Client: The target is a DUF6398 domain-containing protein from an unclassified Methanosphaera, with this sequence: MLKQTISQKENKLIELVSGFCDEKLYEEYKKLSIKMVKKLGRKRDIPFKRGKLEIWASGVIYALAQINFLFDKSFEPYSSPSEICKYFSTKKSTTANKALDIRKLLNLRVGDDEFSTHDMKGFVGNQNDLTYVRSRDGAKSDAMLKMIGDIFNQLYQNRK

The starting design is an 83-residue minibinder: MSLLEKLIKKAKSEKQKEFVRELYEHLKGRFGEFTDEQIKEIIELSLKALEKIKDAAEGMSSEEYAILLLMMVQREYEKYKKQ

Folding the sequences together gives this model.
Amino acid sequence: MLKQTISQKENKLIELVSGFCDEKLYEEYKKLSIKMVKKLGRKRDIPFKRGKLEIWASGVIYALAQINFLFDKSFEPYSSPSEICKYFSTKKSTTANKALDIRKLLNLRVGDDEFSTHDMKGFVGNQNDLTYVRSRDGAKSDAMLKMIGDIFNQLYQNRK
Amino acid sequence: MSLLEKLIKKAKSEKQKEFVRELYEHLKGRFGEFTDEQIKEIIELSLKALEKIKDAAEGMSSEEYAILLLMMVQREYEKYKKQ
């Protein structure tokens, strides 16, 4: 087998995530996926220098999906975990573990400033609003009602 | 029939009716921020969002469910504005 350089591995990863996003998702996910691969490639110990590139590619998409609710049928777009794993010919457990590694490496969570879709960012407007919802773990409808009011107050002001 | 009564009739469950009452009271309590037409719009879009996520994964935390609902409400608004 030919030994790939780190630059060649990064380019192959970008090709892999782009291919999935072009076929099954859309441009915003493609941009986020490429950005994530590049951020991983700027690490001092570059994580994808070892391991199968298909597992890394599936892990990138899976991690993005987790923090942006791609796996929830209530959202558009929707893609299933099995659809990602089928495309890259990976096991779900292997991909989910890789996605966990990536989320830890990049400190990813719901509402991330760099890797949230437009829809996710529009929900919060900034980190403080999302932190408020998170800090109310087990919180009742009052916080949700307030956030709905705040969102629409902002949306209606932008129409004026 | 009052605006609240009209909106309650659009709810498909007792939980949704309770949500409509609570959201209506909250929005009316935000004096001067919303017209009655805007309150109607917010509640109608919120009911559409609730219906779309009614079967959301069991075991979802209250935080995750709240985030999901709020995002779906925004998406319903954007679809509505594109008409």

What does the site look like?

Consultant: It is mostly helical. The target offers a hydrophobic stretch running through M144, L145, I148, I151, F152 and Y156, with charged residues such as R134, D150 and R159 nearby, and a loop bearing F69 and F75. The binder meets it mainly with its second, third and fourth helices. All structures and outcomes here are computed, with the interface judged from models rather than measured.

Client: Would F34->G in the binder count as an affinity-maturing mutation?

Consultant: No, predicted affinity erodes sharply. F34 sits in a binder loop and lies against the target's G149, F152, N153 and Y156. The mutant has no reliable pose, probably because glycine removes the ring covering that patch and loosens the loop.

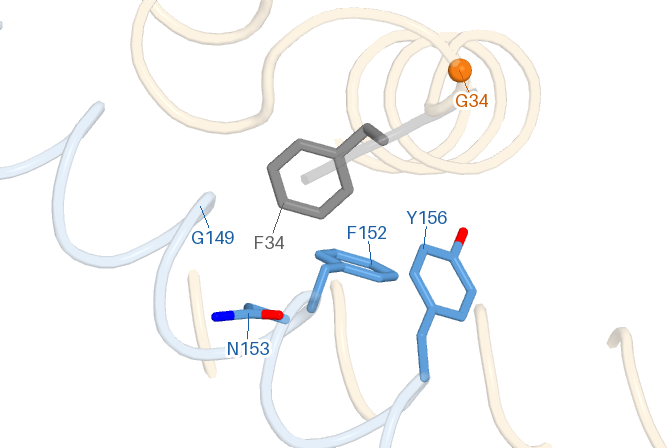
F34->G overlaid on the parent pose near G149, F152, N153 and Y156, with the old side chain gray, the new one orange and target residues blue. Here and below, any dashes link polar atoms that lie close in one sampled model; the text goes by what most predictions agree on, which may be fewer bonds.

Client: Will H26->K let the binder engage the target more strongly?

Consultant: No, less strongly, by prediction. H26, on the second helix, rests against the target's L145 and K146. The mutant cannot be placed with confidence. Lysine may suit the spot poorly because it replaces a compact ring with a flexible, positive chain beside another lysine.

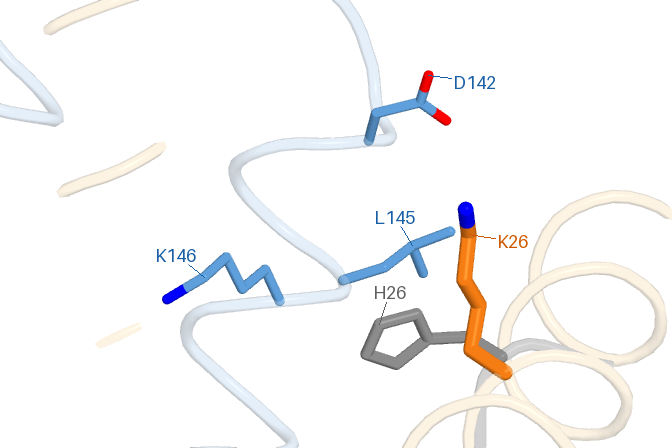
H26->K overlaid on the parent pose near target D142, L145 and K146.

Client: What is your verdict on S62->P/Q74->Y: a help, a hindrance or neither?

Consultant: A major hindrance to predicted binding. On the fourth helix, S62 touches the target's G138 and Q74 touches its I151. The mutant's placement is uncertain. Proline could strain the backbone and tyrosine could crowd the interface, but their effects cannot be separated.

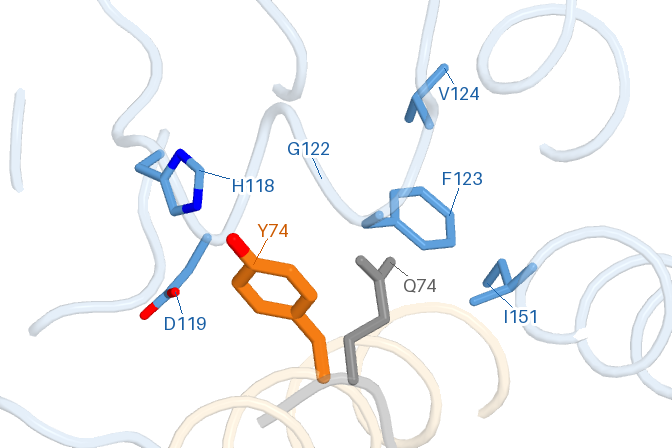
Q74->Y overlaid on the parent pose near target F123, V124 and I151.

Client: Would swapping the parent sequence for the F34->Y mutant improve our hit?

Consultant: No, it is a predicted setback, though milder than with glycine. No dependable pose emerges. Tyrosine keeps the ring, but its hydroxyl may be hard to accommodate against the target's G149 and F152. The patch seems to want aromatic bulk without a polar tip.

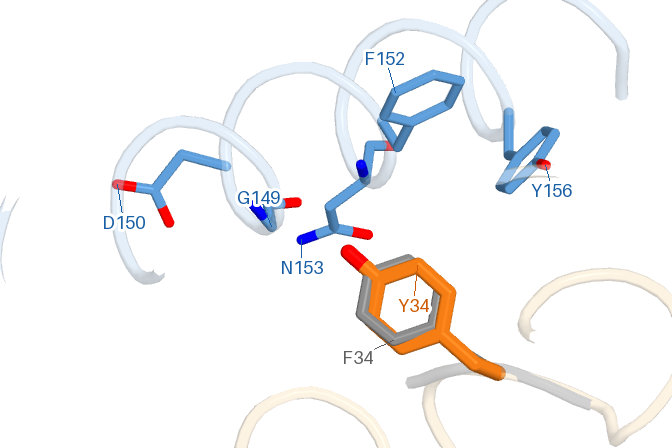
F34->Y overlaid on the parent pose near target G149, F152, N153 and Y156.

Client: Is L70->I better, worse or the same as the parent sequence?

Consultant: About the same in the models, so leucine stays. From the fourth helix, L70 reaches the target's M147, I148 and I151, while isoleucine keeps only M147. The lost contacts carry no clear cost, suggesting some tolerance for a similarly sized hydrophobic residue.

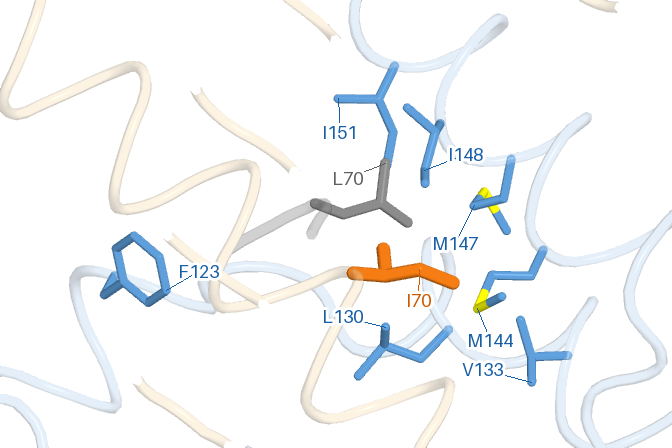
L70->I among target residues including M147, I148 and I151.

Client: How does Q38->V/K81->D alter the interaction?

Consultant: The modelled interaction is greatly diminished. Q38, on the third helix, leans on the target's Y156, and K81, on the fourth, lies against the like-charged R159. Aspartate might seem a natural partner for arginine, yet the mutant finds no convincing pose. Valine may cover Y156 poorly, though either mutation could be responsible.

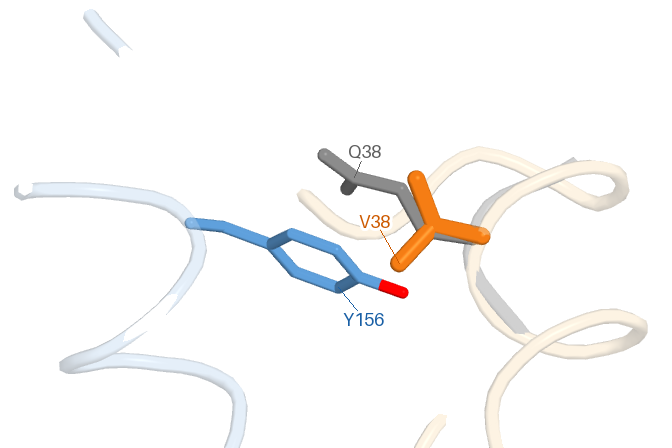
Q38->V overlaid on the parent pose beside target Y156.

Client: Would F34->I/Q38->E mature affinity?

Consultant: No, computed affinity falls steeply. Both original residues contact the target's Y156, and the mutant has no trustworthy pose. Isoleucine lacks the flat face of F34, while glutamate brings charge to an aromatic patch. That fits the earlier results at position 34, without isolating either mutation.

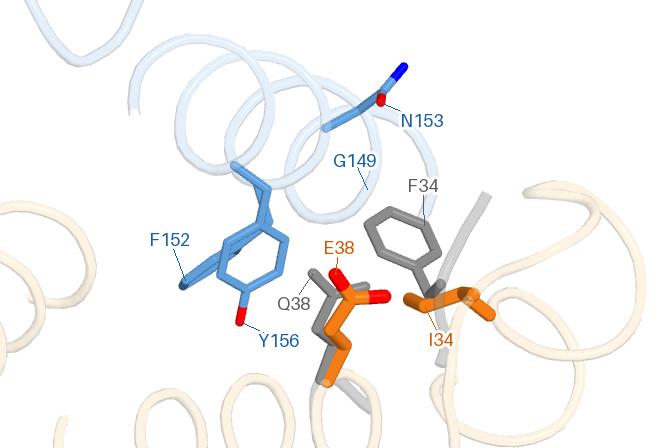
F34->I/Q38->E overlaid on the parent pose near target G149, F152, N153 and Y156.

Client: Will E22->W/R30->I give stronger engagement?

Consultant: No, it is expected to be far weaker. Both are on the second helix. E22 only grazes the target's S141 and L145, whereas R30 forms a salt bridge with D150, hydrogen-bonds to the K146 backbone and lies over G149. The mutant's pose is unresolved. Isoleucine cannot supply those polar bonds, which is a plausible cause, but the bulky tryptophan may contribute.

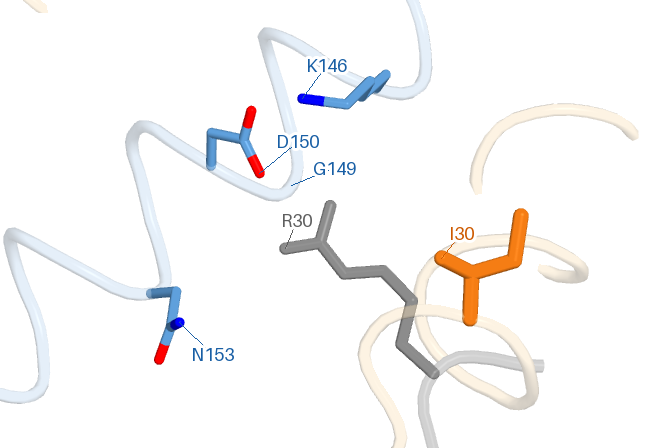
R30->I overlaid on the parent pose near target K146, G149, D150 and N153.

Client: Is E33->Q/L70->F a help, a hindrance or neither?

Consultant: A hindrance, the predictions say. E33, in the binder's loop, hydrogen-bonds to the target's N153, and L70 nestles against its M147, I148 and I151. This mutant also lacks a reliable pose. Glutamine can still hydrogen-bond, so crowding by phenylalanine is a reasonable guess, though unproven.

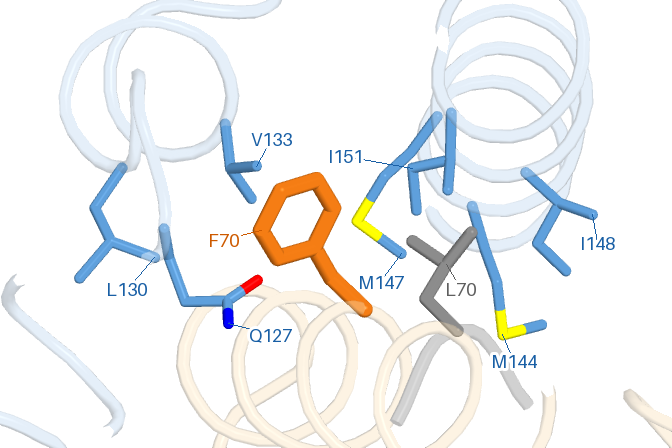
L70->F among target residues including M144, M147, I148 and I151.

Client: Would moving to Q74->L improve our hit?

Consultant: No, it is a lateral change in the models, and Q74 stays. Leucine touches the target's I151 just as glutamine does, so the amide seems dispensable. Elsewhere, the binder's K52 gains a hydrogen bond to target S74, while its E63 and M72 lose their packing against R134 and F75, respectively.

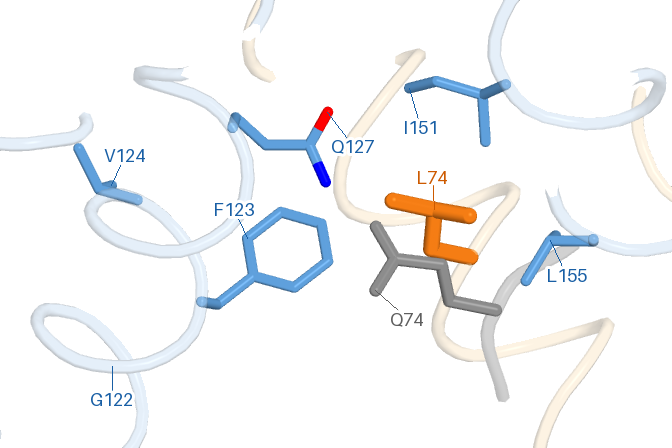
Q74->L near target F123, V124, I151 and L155.

Client: How does K52->R/K81->M compare with the parent sequence?

Consultant: Better, by prediction, and it becomes the parent sequence. On the third helix, R52 only brushes the target's S74, as lysine does. M81 keeps the contact with target R159 without the neighbouring positive charge, and the binder's E22 now settles against L145. Relief of repulsion is a plausible explanation, but neither mutation is tested alone.

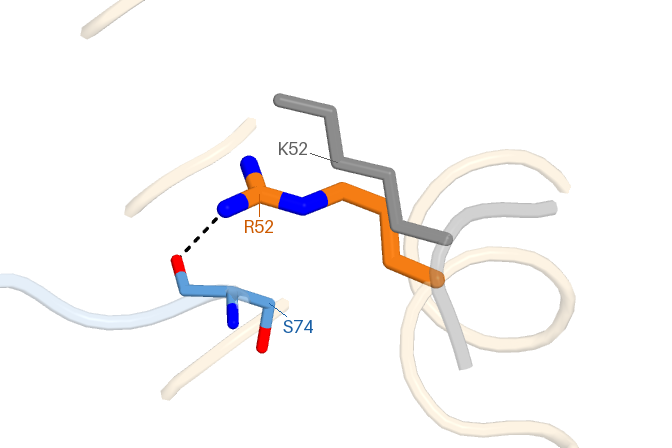
K52->R beside target S74.

Client: What does I42->L/L68->I do to the interaction?

Consultant: The predicted interaction is much diminished. I42, on the third helix, fits against the target's F152 and Y156, and L68, on the fourth, against its F69. The mutant cannot be confidently positioned. These mutations only move a branch point, suggesting that shape matters at one or both positions.

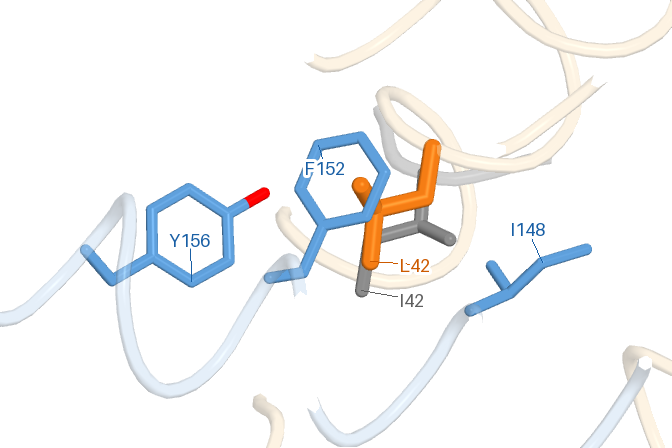
I42->L overlaid on the parent pose near target I148, F152 and Y156.

Client: Would K6->E/E63->A be affinity-maturing?

Consultant: Yes, predicted affinity rises substantially, and both mutations enter the parent sequence. Position 6, on the first helix, has no lasting target contact either way. On the fourth helix, E63 has a salt bridge with target R134 in the current parent; alanine gives that up but still touches R134.

Elsewhere, the binder's R52 gains a salt bridge with target D72, and its D55 meets F71 and P81. Its M72 and Y77 lose contact with F75 and Y156, respectively. The binder may be settling into a different fit, though neither mutation alone can be credited.

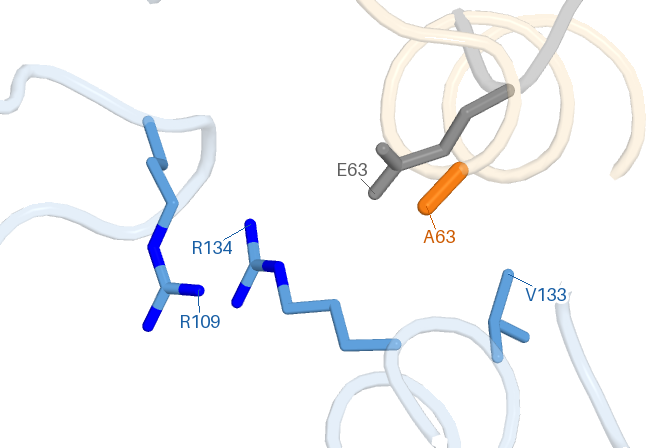
E63->A near target R109, V133 and R134.

Client: Will L23->I/R75->V make the binder engage more strongly?

Consultant: No, far less strongly in the models. L23, on the second helix, contacts the target's L145 and I148. R75, on the fourth, hydrogen-bonds to target S74, including its backbone, and lies against F75. No credible pose results. Valine lacks arginine's reach and hydrogen-bond donors, and isoleucine may also disturb the packing.

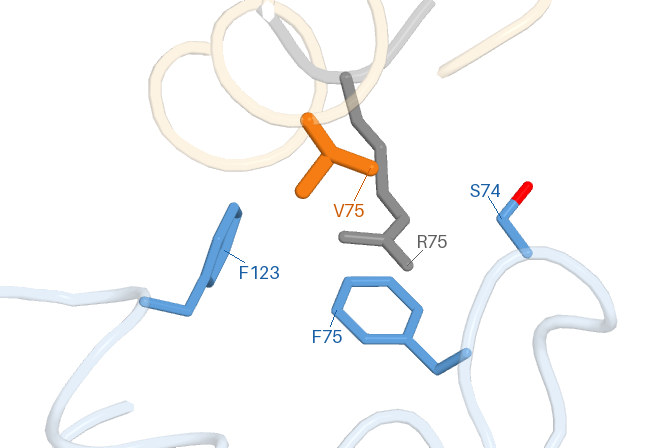
R75->V near target S74, F75 and F123.

Client: And your verdict on F31->G?

Consultant: A help to predicted binding, so it is kept. Neither residue at this binder loop position makes a persistent target contact, so contacts do not explain the gain. Glycine might let the loop adopt a more comfortable shape.

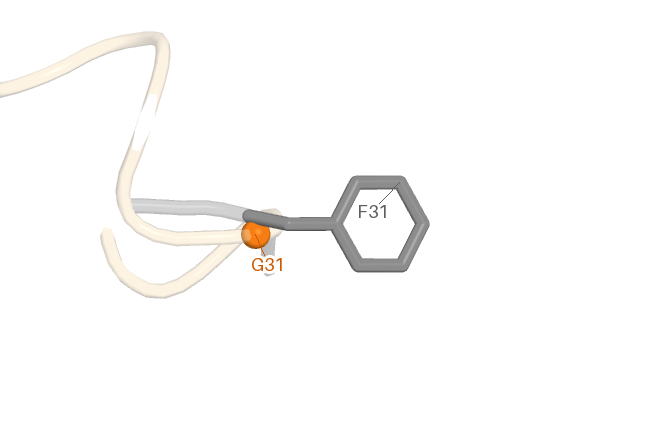
F31->G, with no target residue close enough to be drawn.

Client: Which design comes out best overall?

Consultant: The one carrying K6->E/F31->G/K52->R/E63->A/K81->M, which is predicted to bind far better than the start, with a confidently modelled interface: MSLLEELIKKAKSEKQKEFVRELYEHLKGRGGEFTDEQIKEIIELSLKALERIKDAAEGMSSAEYAILLLMMVQREYEKYMKQ

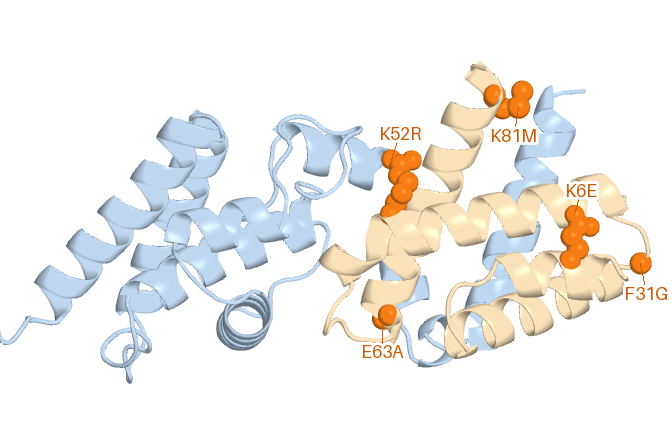
The final complex, with the target pale blue, the binder pale orange and side chains that differ from the start as orange spheres.

Client: So what does this target want from a binder?

Consultant: The predictions favor a well-fitted hydrophobic core. The clearest case is the binder's F34, against target G149, F152, N153 and Y156, where even tyrosine falls short. Binder L23, I42, L68 and L70 add aliphatic packing, while I67 and M71 cover the target around V110, L130 and F123. Position 70 tolerates isoleucine, and position 74 leucine.

Around that core, the models favor H26 beside target L145 and K146, and long arginines with polar partners: R30 with target D150, R52 with D72, and R75 with S74. The best design also has neutral M81 beside target R159, small A63 beside R134, and glycine at loop position 31. Support for the arginines, M81, A63 and several core residues comes from paired mutations or contacts alone, so it is less certain.

The predictions argue against replacing F34 or putting lysine at 26. More tentatively, they discourage shortening R30 or R75, adding aromatic bulk at 70 or 74, and assuming that leucine and isoleucine are interchangeable everywhere.